The target is bacterial small ribosomal subunit protein uS9: MSRIYATGKRKTAVAKVWLTKGSGKITVNGMSLDEWLGGHEALKLRVRLPLALTKMSESVDVVATTLGGGYSAQADALKHGISKALCAMDDNLRSVLKPHGLLTRDARVVERKKYGKHKARRSPQFSKR

The starting design is a 63-residue minibinder: EEHLSPEEQGEEILERLVEIYARDPALFQRFHRAIERIIDNTDDDAEIFRLIVEAYRRFVREN

Co-folded model of the target and the binder:
């Protein structure tokens, strides 16, 4: 299996996630999940949830970096990124993950064109008058 | 049973969550969104963590 890449987001937090075949190691910012989140067991549960739901907890390794926001938002961003990577790896997992909102919030958001295109703000070229 | 560490309690909660998902995915989805709202509406990480722990414990207890 090649390395699968995805990103996740929550509030201002971003997680970059790389998924490979493995034995269930989760490494975040160079730390194990336990080192990264310490005694925050509920947040560790959130990170592990997509893997547990898809039965992939001991089949893949996760390597990730997180930044922005606080650790709660980073953990949720990581959960989101893992979910997206799992679906990229095996589309059959989408049926498990999608109903829980672990993938995307809205298909329209995914297809949205960049709103900041110059054309959108351009309306008044001859603003006088 | 009374010898469960915090980590062991977390593992039991995770197993219960997987079980609840298999039984009632819509209920699980509503719960998951409630957690996301806590994260979105609260700025303090310690407060977020406390609310999430309570939410998970309540959810497992009631379902």
């Amino acid at each position: 299996m090649s390395r699968i890449y995805a990103t996740g987001k929550r509030k201002t937090a971003v997680a970059k996630v790389w998924l490979t075949k493995g034995s269930g190691k989760i490494t975040v910012n160079g730390m194990s999940l336990d080192e990264w989140l310490g005694g925050h067991e509920a947040l560790k549960l959130r990170v592990r949830l997509p893997l547990a739901l898809t039965k992939m907890s001991e089949s893949v390794d996760v390597v990730a970096t997180t930044l922005g926001g606080g650790y709660s938002a980073q953990a949720d961003a990581l959960k989101h990124g893992i979910s997206k990577a799992l679906c990229a790896m095996d589309d059959n997992l989408r049926s498990v993950l999608k109903p829980h909102g672990l993938l995307t919030r809205d298909a329209r958001v995914v297809e949205r064109k960049k709103y900041g295109k110059h054309k959108a703000r351009r309306s008044p070229q001859f603003s006088k008058r | 049973e009374e010898h469960l560490s915090p980590e062991e309690q977390g593992e039991e909660i995770l197993e219960r969550l997987v079980e609840i998902y298999a039984r009632d995915p819509a209920l699980f989805q509503r719960f998951h969104r409630a957690i996301e709202r806590i994260i979105d509406n609260t700025d303090d990480d310690a407060e977020i963590f406390r609310l999430i722990v309570e939410a998970y414990r309540r959810f497992v207890r009631e379902n």

The site on uS9 is mostly helical. It combines hydrophobic residues (A42, L43, L45, L49, A52, L53) with basic ones (R46, R48, K55, K79), and also takes in H40, E41, P99 and H100. All structures and outcomes here come from computational prediction, with nothing measured experimentally.

Substitutions are always in the binder, and each candidate is compared with its parent, the best design so far. The starting design cannot be placed on the target with confidence.

## Candidate 1: positions 25 and 36

P to V at position 25 and E to D at position 36, both in helix 2, are together predicted to boost binding. A defined complex emerges, with V25 against target P99 and D36 forming salt bridges to target R46 and K79. Either substitution could be responsible, and both are kept.

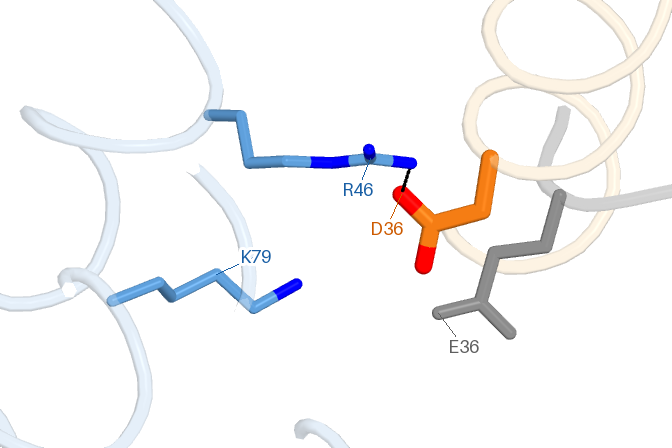
E to D at position 36, with the old binder overlaid on the new pose: old side chain gray, new one orange, target R46 and K79 blue. Only one of the repeated predictions is pictured each time, with dashes for its possible hydrogen bonds; only those that persist from model to model count as bonds in the text.

## Candidate 2: position 14

With L to W at position 14, in helix 1, the modelled interface deteriorates sharply. L14 nestles against target R48, L49 and A52, whereas the variant has no reliable placement. The bulky indole probably cannot fit there, and leucine stays.

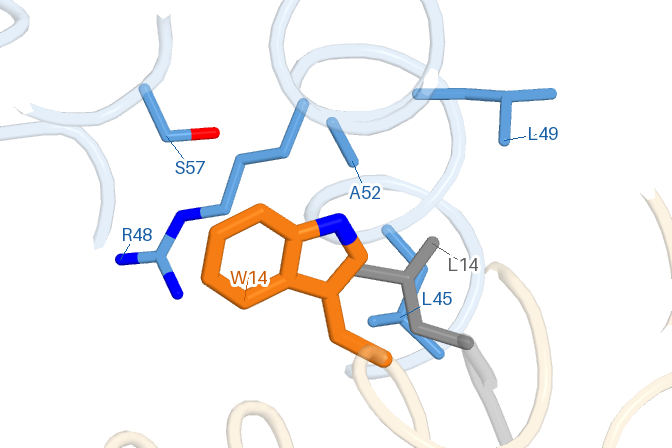
L to W at position 14, with target L45, R48, L49 and A52.

## Candidate 3: positions 21 and 36

Y to I at position 21, in helix 1, plus D to T at position 36 is predicted to be strongly deleterious. The parent's Y21 contacts target L53 and V96 and hydrogen-bonds to the V96 backbone. Isoleucine lacks a hydroxyl, and threonine cannot form D36's salt bridges. Either might explain why docking becomes uncertain, and neither is kept.

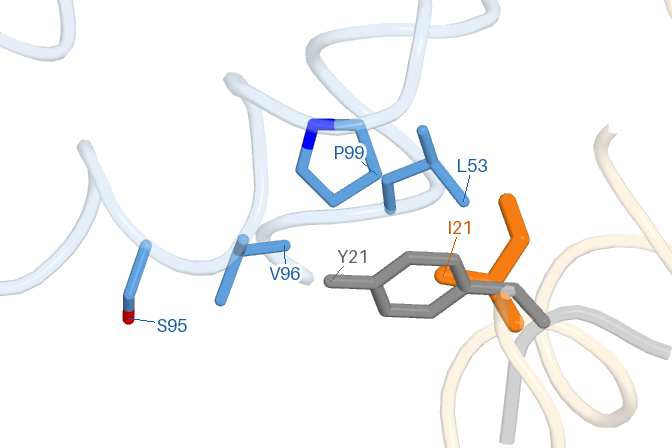
Y to I at position 21, overlaid on the parent's pose near target L53 and V96.

## Candidate 4: position 21

Y to G at position 21 improves the modelled interface and is carried forward. The tyrosine contacts give way to a hydrogen bond from the G21 backbone to target H100. Binder V25 gains packing against H100, while binder Q29 loses its packing against target P99. Removing the side chain may let the backbone approach more closely.

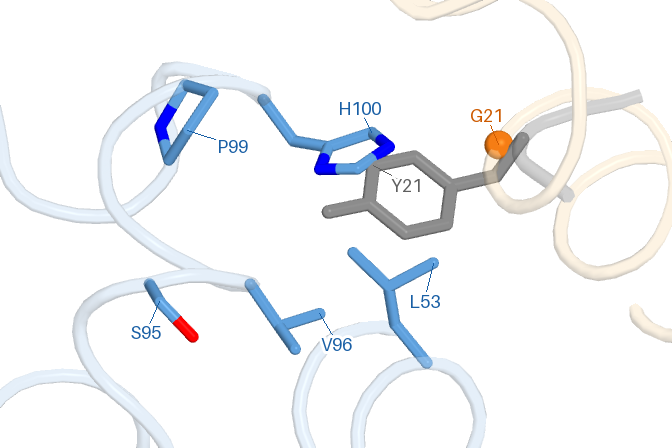
Y to G at position 21, with target L53, V96, P99 and H100.

## Candidate 5: positions 29 and 45

Q to R at position 29 (helix 2) with D to P at position 45 (helix 3) is predicted to be beneficial, so both stay. R29 preserves glutamine's hydrogen bond to the target P99 backbone and its contact with H100. P45 still meets target H40 but loses a hydrogen bond to the E41 backbone. Elsewhere, binder I39 gains target L43, and binder D40 loses its hydrogen bond to target S72. These exchanges do not clearly explain the gain.

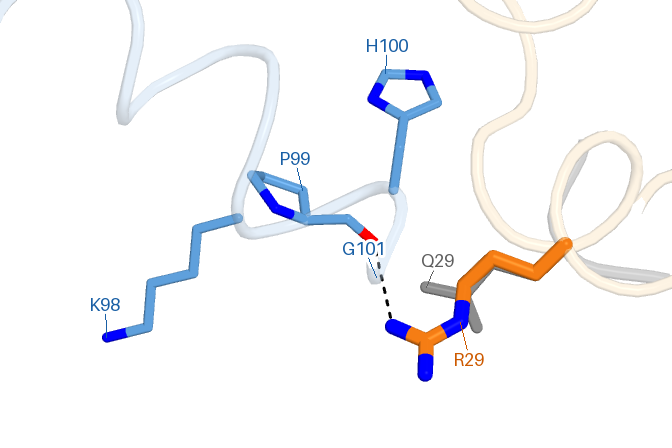
Q to R at position 29, beside target P99 and H100.

## Candidate 6: positions 13 and 28

Combining I to L at position 13 (helix 1) with F to M at position 28 (helix 2) is predicted to diminish binding greatly. In the parent, I13 rests on target L45, and F28 on target L49, L53 and H100. No convincing complex remains, perhaps because this hydrophobic surface needs particular side-chain shapes. Both are dropped.

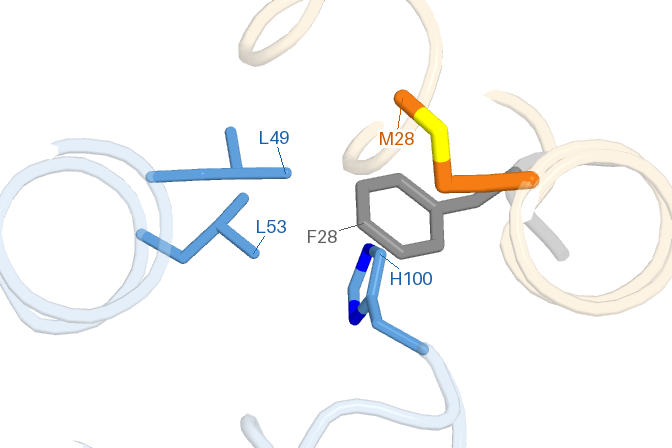
F to M at position 28, among target L49, L53 and H100.

## Candidate 7: positions 13 and 25

After I to Q at position 13 and V to Y at position 25, the modelled interface deteriorates severely, and the parent stands. The binder's placement becomes uncertain: glutamine may be too polar for target L45, or tyrosine too large for valine's spot against target P99 and H100.

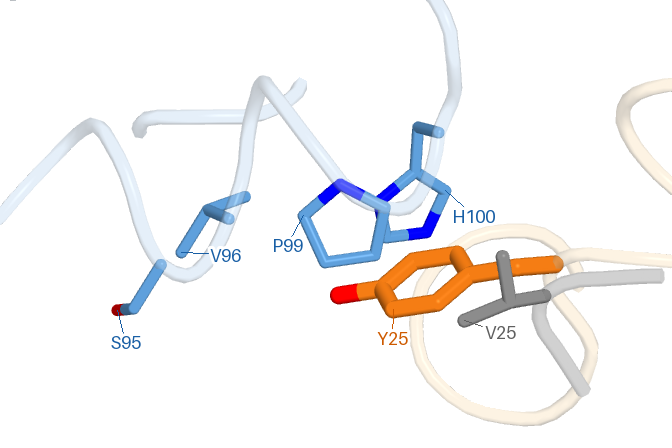
V to Y at position 25, overlaid on the parent's pose near target P99 and H100.

## Candidate 8: position 21

G to D at position 21 is predicted to be highly deleterious, so glycine remains. The arrangement that bonds G21 to target H100 is no longer reliably found. Since tyrosine is accommodated here in earlier designs, bulk alone is an unlikely cause, and burying a charge near target L53 may be the problem.

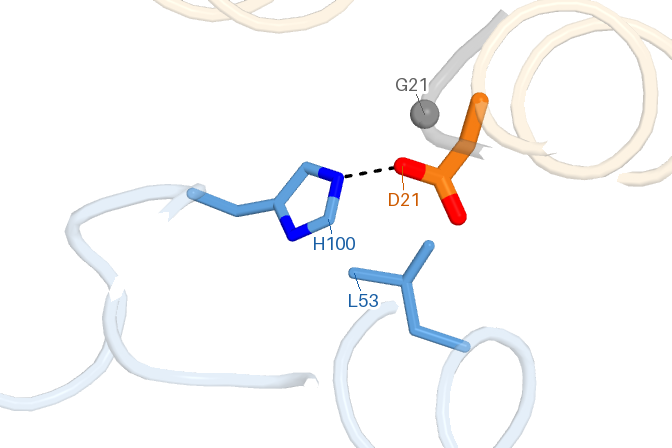
G to D at position 21, with target L53 and H100.

## Candidate 9: positions 32 and 48

H to N at position 32 (helix 2) and I to Q at position 48 (helix 3) are predicted to be neutral together, and are not adopted. H32 lies against target L49 and hydrogen-bonds to K79, while N32 only grazes L49. Binder D36 also loses its bridge to K79. Position 48 trades packing on target H40 for faint contact with A42.

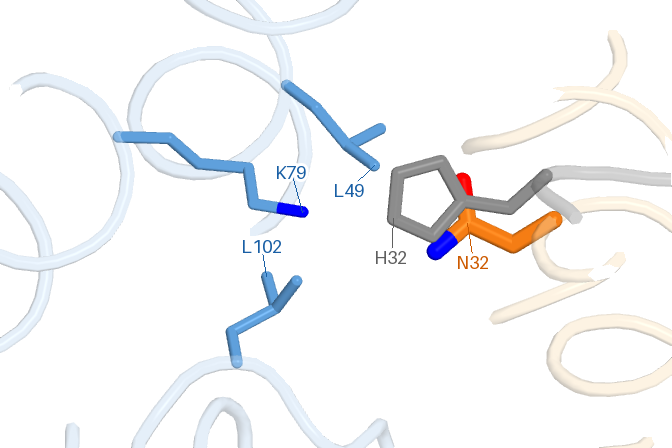
H to N at position 32, with target L49, K79 and L102.

## Candidate 10: position 29

R to H at position 29 leaves predicted binding essentially unchanged, and arginine stays. Histidine makes the same contacts with the target P99 backbone and H100. Binder D36 again loses target K79, suggesting that this particular salt bridge is dispensable.

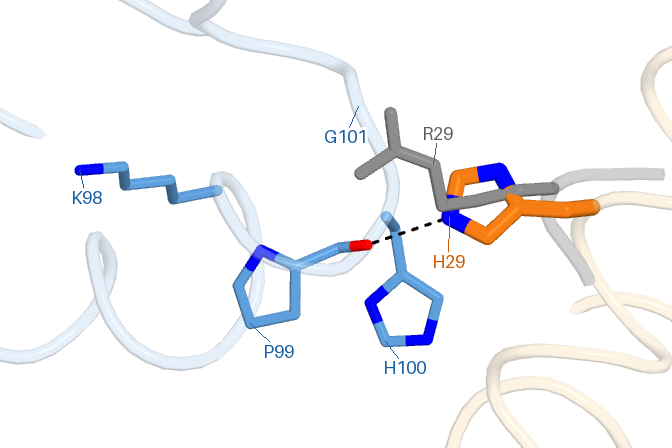
R to H at position 29, beside target P99 and H100.

## Candidate 11: position 48

On its own, I to Q at position 48 is predicted to boost binding, giving a new parent. Packing shifts from target H40 to A42, which the longer, flexible glutamine may reach more easily. By inference, asparagine at binder position 32 cancels this benefit in candidate 9.

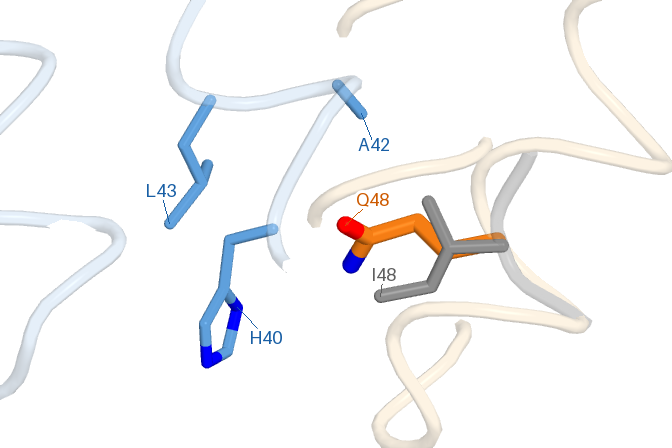
I to Q at position 48, with target H40, A42 and L43.

## Candidate 12: positions 11 and 39

E to G at position 11 (helix 1) with I to A at position 39 (helix 2) is predicted to diminish binding. Glycine forfeits a salt bridge to target R48, and alanine hardly reaches target A42, L43 and R46, which isoleucine covers. Binder F49 also loses A42. New hydrogen bonds to target H40, R46 and S72 apparently cannot compensate, and the pair is discarded.

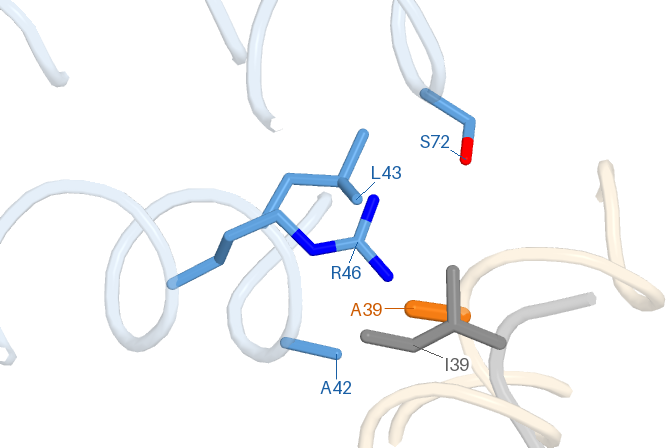
I to A at position 39, with target A42, L43, R46 and S72.

## Candidate 13: position 10

G to A at position 10, in helix 1, is predicted to be neutral. Glycine only brushes target L45, and alanine adds a marginal contact with target E41, probably burying too little surface to matter. The parent is retained.

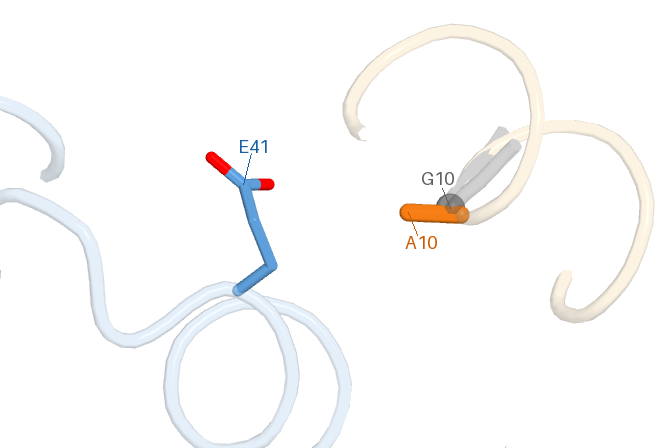
G to A at position 10, near target E41.

## Candidate 14: positions 21 and 25

With G to A at position 21 and V to P at position 25, the modelled interface deteriorates, and neither is kept. A21 retains the backbone hydrogen bond to target H100 and adds packing, but P25 only skims target P99 and H100. That points toward the proline, although its effect is not isolated.

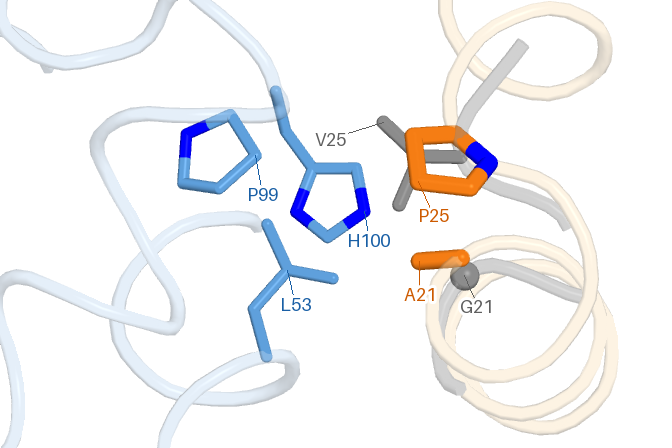
G to A at position 21 and V to P at position 25, with target L53, P99 and H100.

## Candidate 15: positions 7 and 25

E to Y at position 7, in helix 1, plus V to N at position 25 is predicted to be deleterious. Either residue at position 7 scarcely meets target E41. N25 swaps valine's packing against target P99 and H100 for a hydrogen bond to H100, plausibly a poor trade. The parent stays.

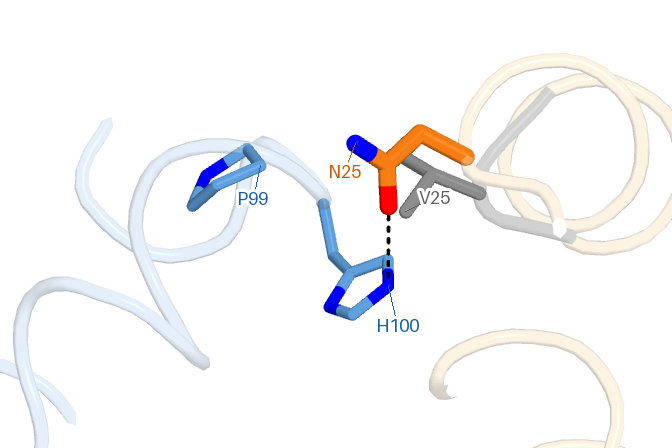
V to N at position 25, with target P99 and H100.

## Candidate 16: positions 22 and 52

A to E at position 22 (helix 1) and I to V at position 52 (helix 3) improve the modelled interface, and both are carried forward. A22 has no consistent partner, whereas E22 forms a salt bridge with target K55. V52 replaces isoleucine's packing on target A42 with light contact to A42 and L45. The salt bridge is a plausible but unproven cause.

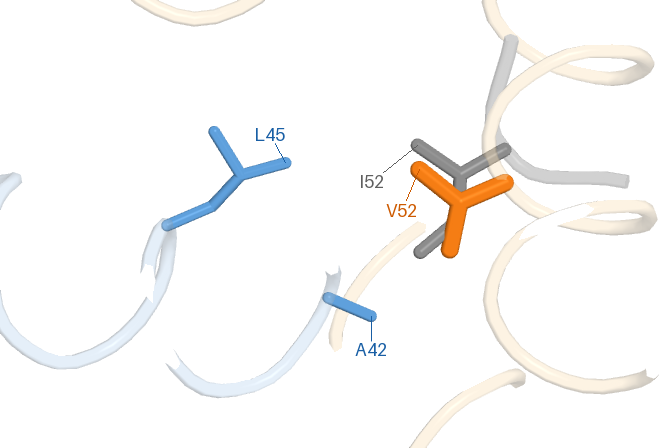
I to V at position 52, with target A42 and L45.

## Candidate 17: positions 7 and 45

E to L at position 7 with P to F at position 45 is predicted to diminish binding and is rejected. Leucine removes a like charge near target E41, and phenylalanine contacts target H40 as proline does. The contacts leave this result unexplained.

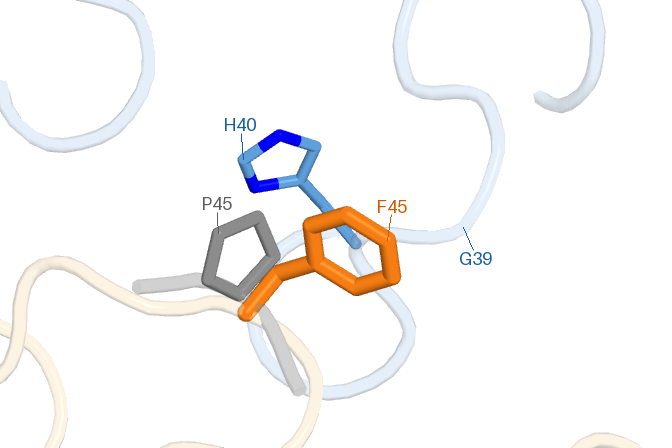
P to F at position 45, with target G39 and H40.

## Candidate 18: positions 28 and 36

F to Y at position 28 and D to E at position 36 are jointly predicted to be deleterious, so neither is adopted. Y28 loses target L49, and binder V25 and R29 stop packing against target H100. E36 keeps the bridge to target R46 but loses K79 and approaches the acidic D76. A hydroxyl among leucines or repulsion between carboxylates could be responsible.

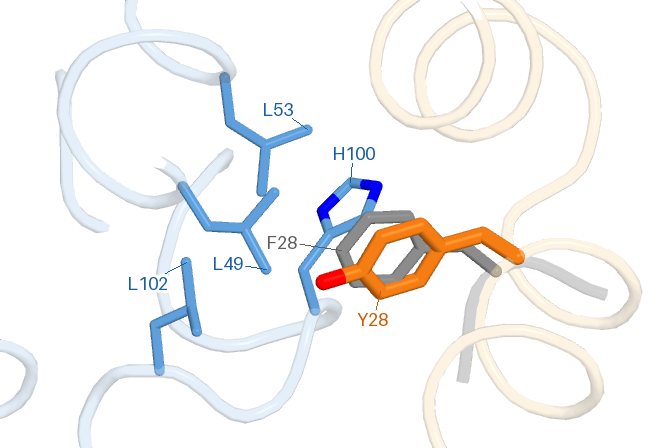
F to Y at position 28, with target L49, L53, H100 and L102.

## What the predictions favor

The best design is candidate 16, predicted to bind far better than the start: EEHLSPEEQGEEILERLVEIGERDVALFRRFHRAIDRIIDNTDDPAEQFRLVVEAYRRFVREN

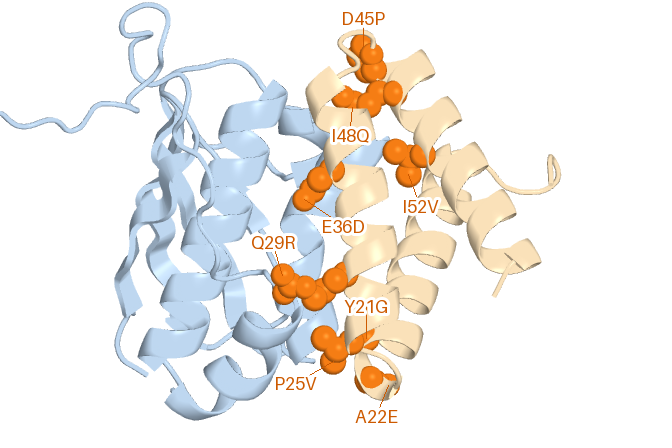
The final complex, with the target pale blue, the binder pale orange and substituted side chains as orange spheres.

The predictions favor a closely fitted hydrophobic center. Binder I13, L14, L17, V18 and F28 cover target L45, L49, A52 and L53, while binder I39 covers target A42 and L43. Around this, acidic side chains meet the target's basic ones: binder E11 pairs with R48, E22 with K55, D36 with R46 and K79, and D40 with R46.

Near target P99 and H100, the preferred binder residues are glycine at 21, a compact hydrophobe such as valine at 25, and a hydrogen-bond donor such as arginine or histidine at 29. Histidine appears preferable to asparagine at 32, and binder P45, Q48 and F49 line target residues 40 to 42.

The clearest things to avoid are tryptophan at 14 and aspartate at 21. Paired substitutions also argue, less directly, against replacing I13, V25, F28 or D36, or trimming E11 and I39.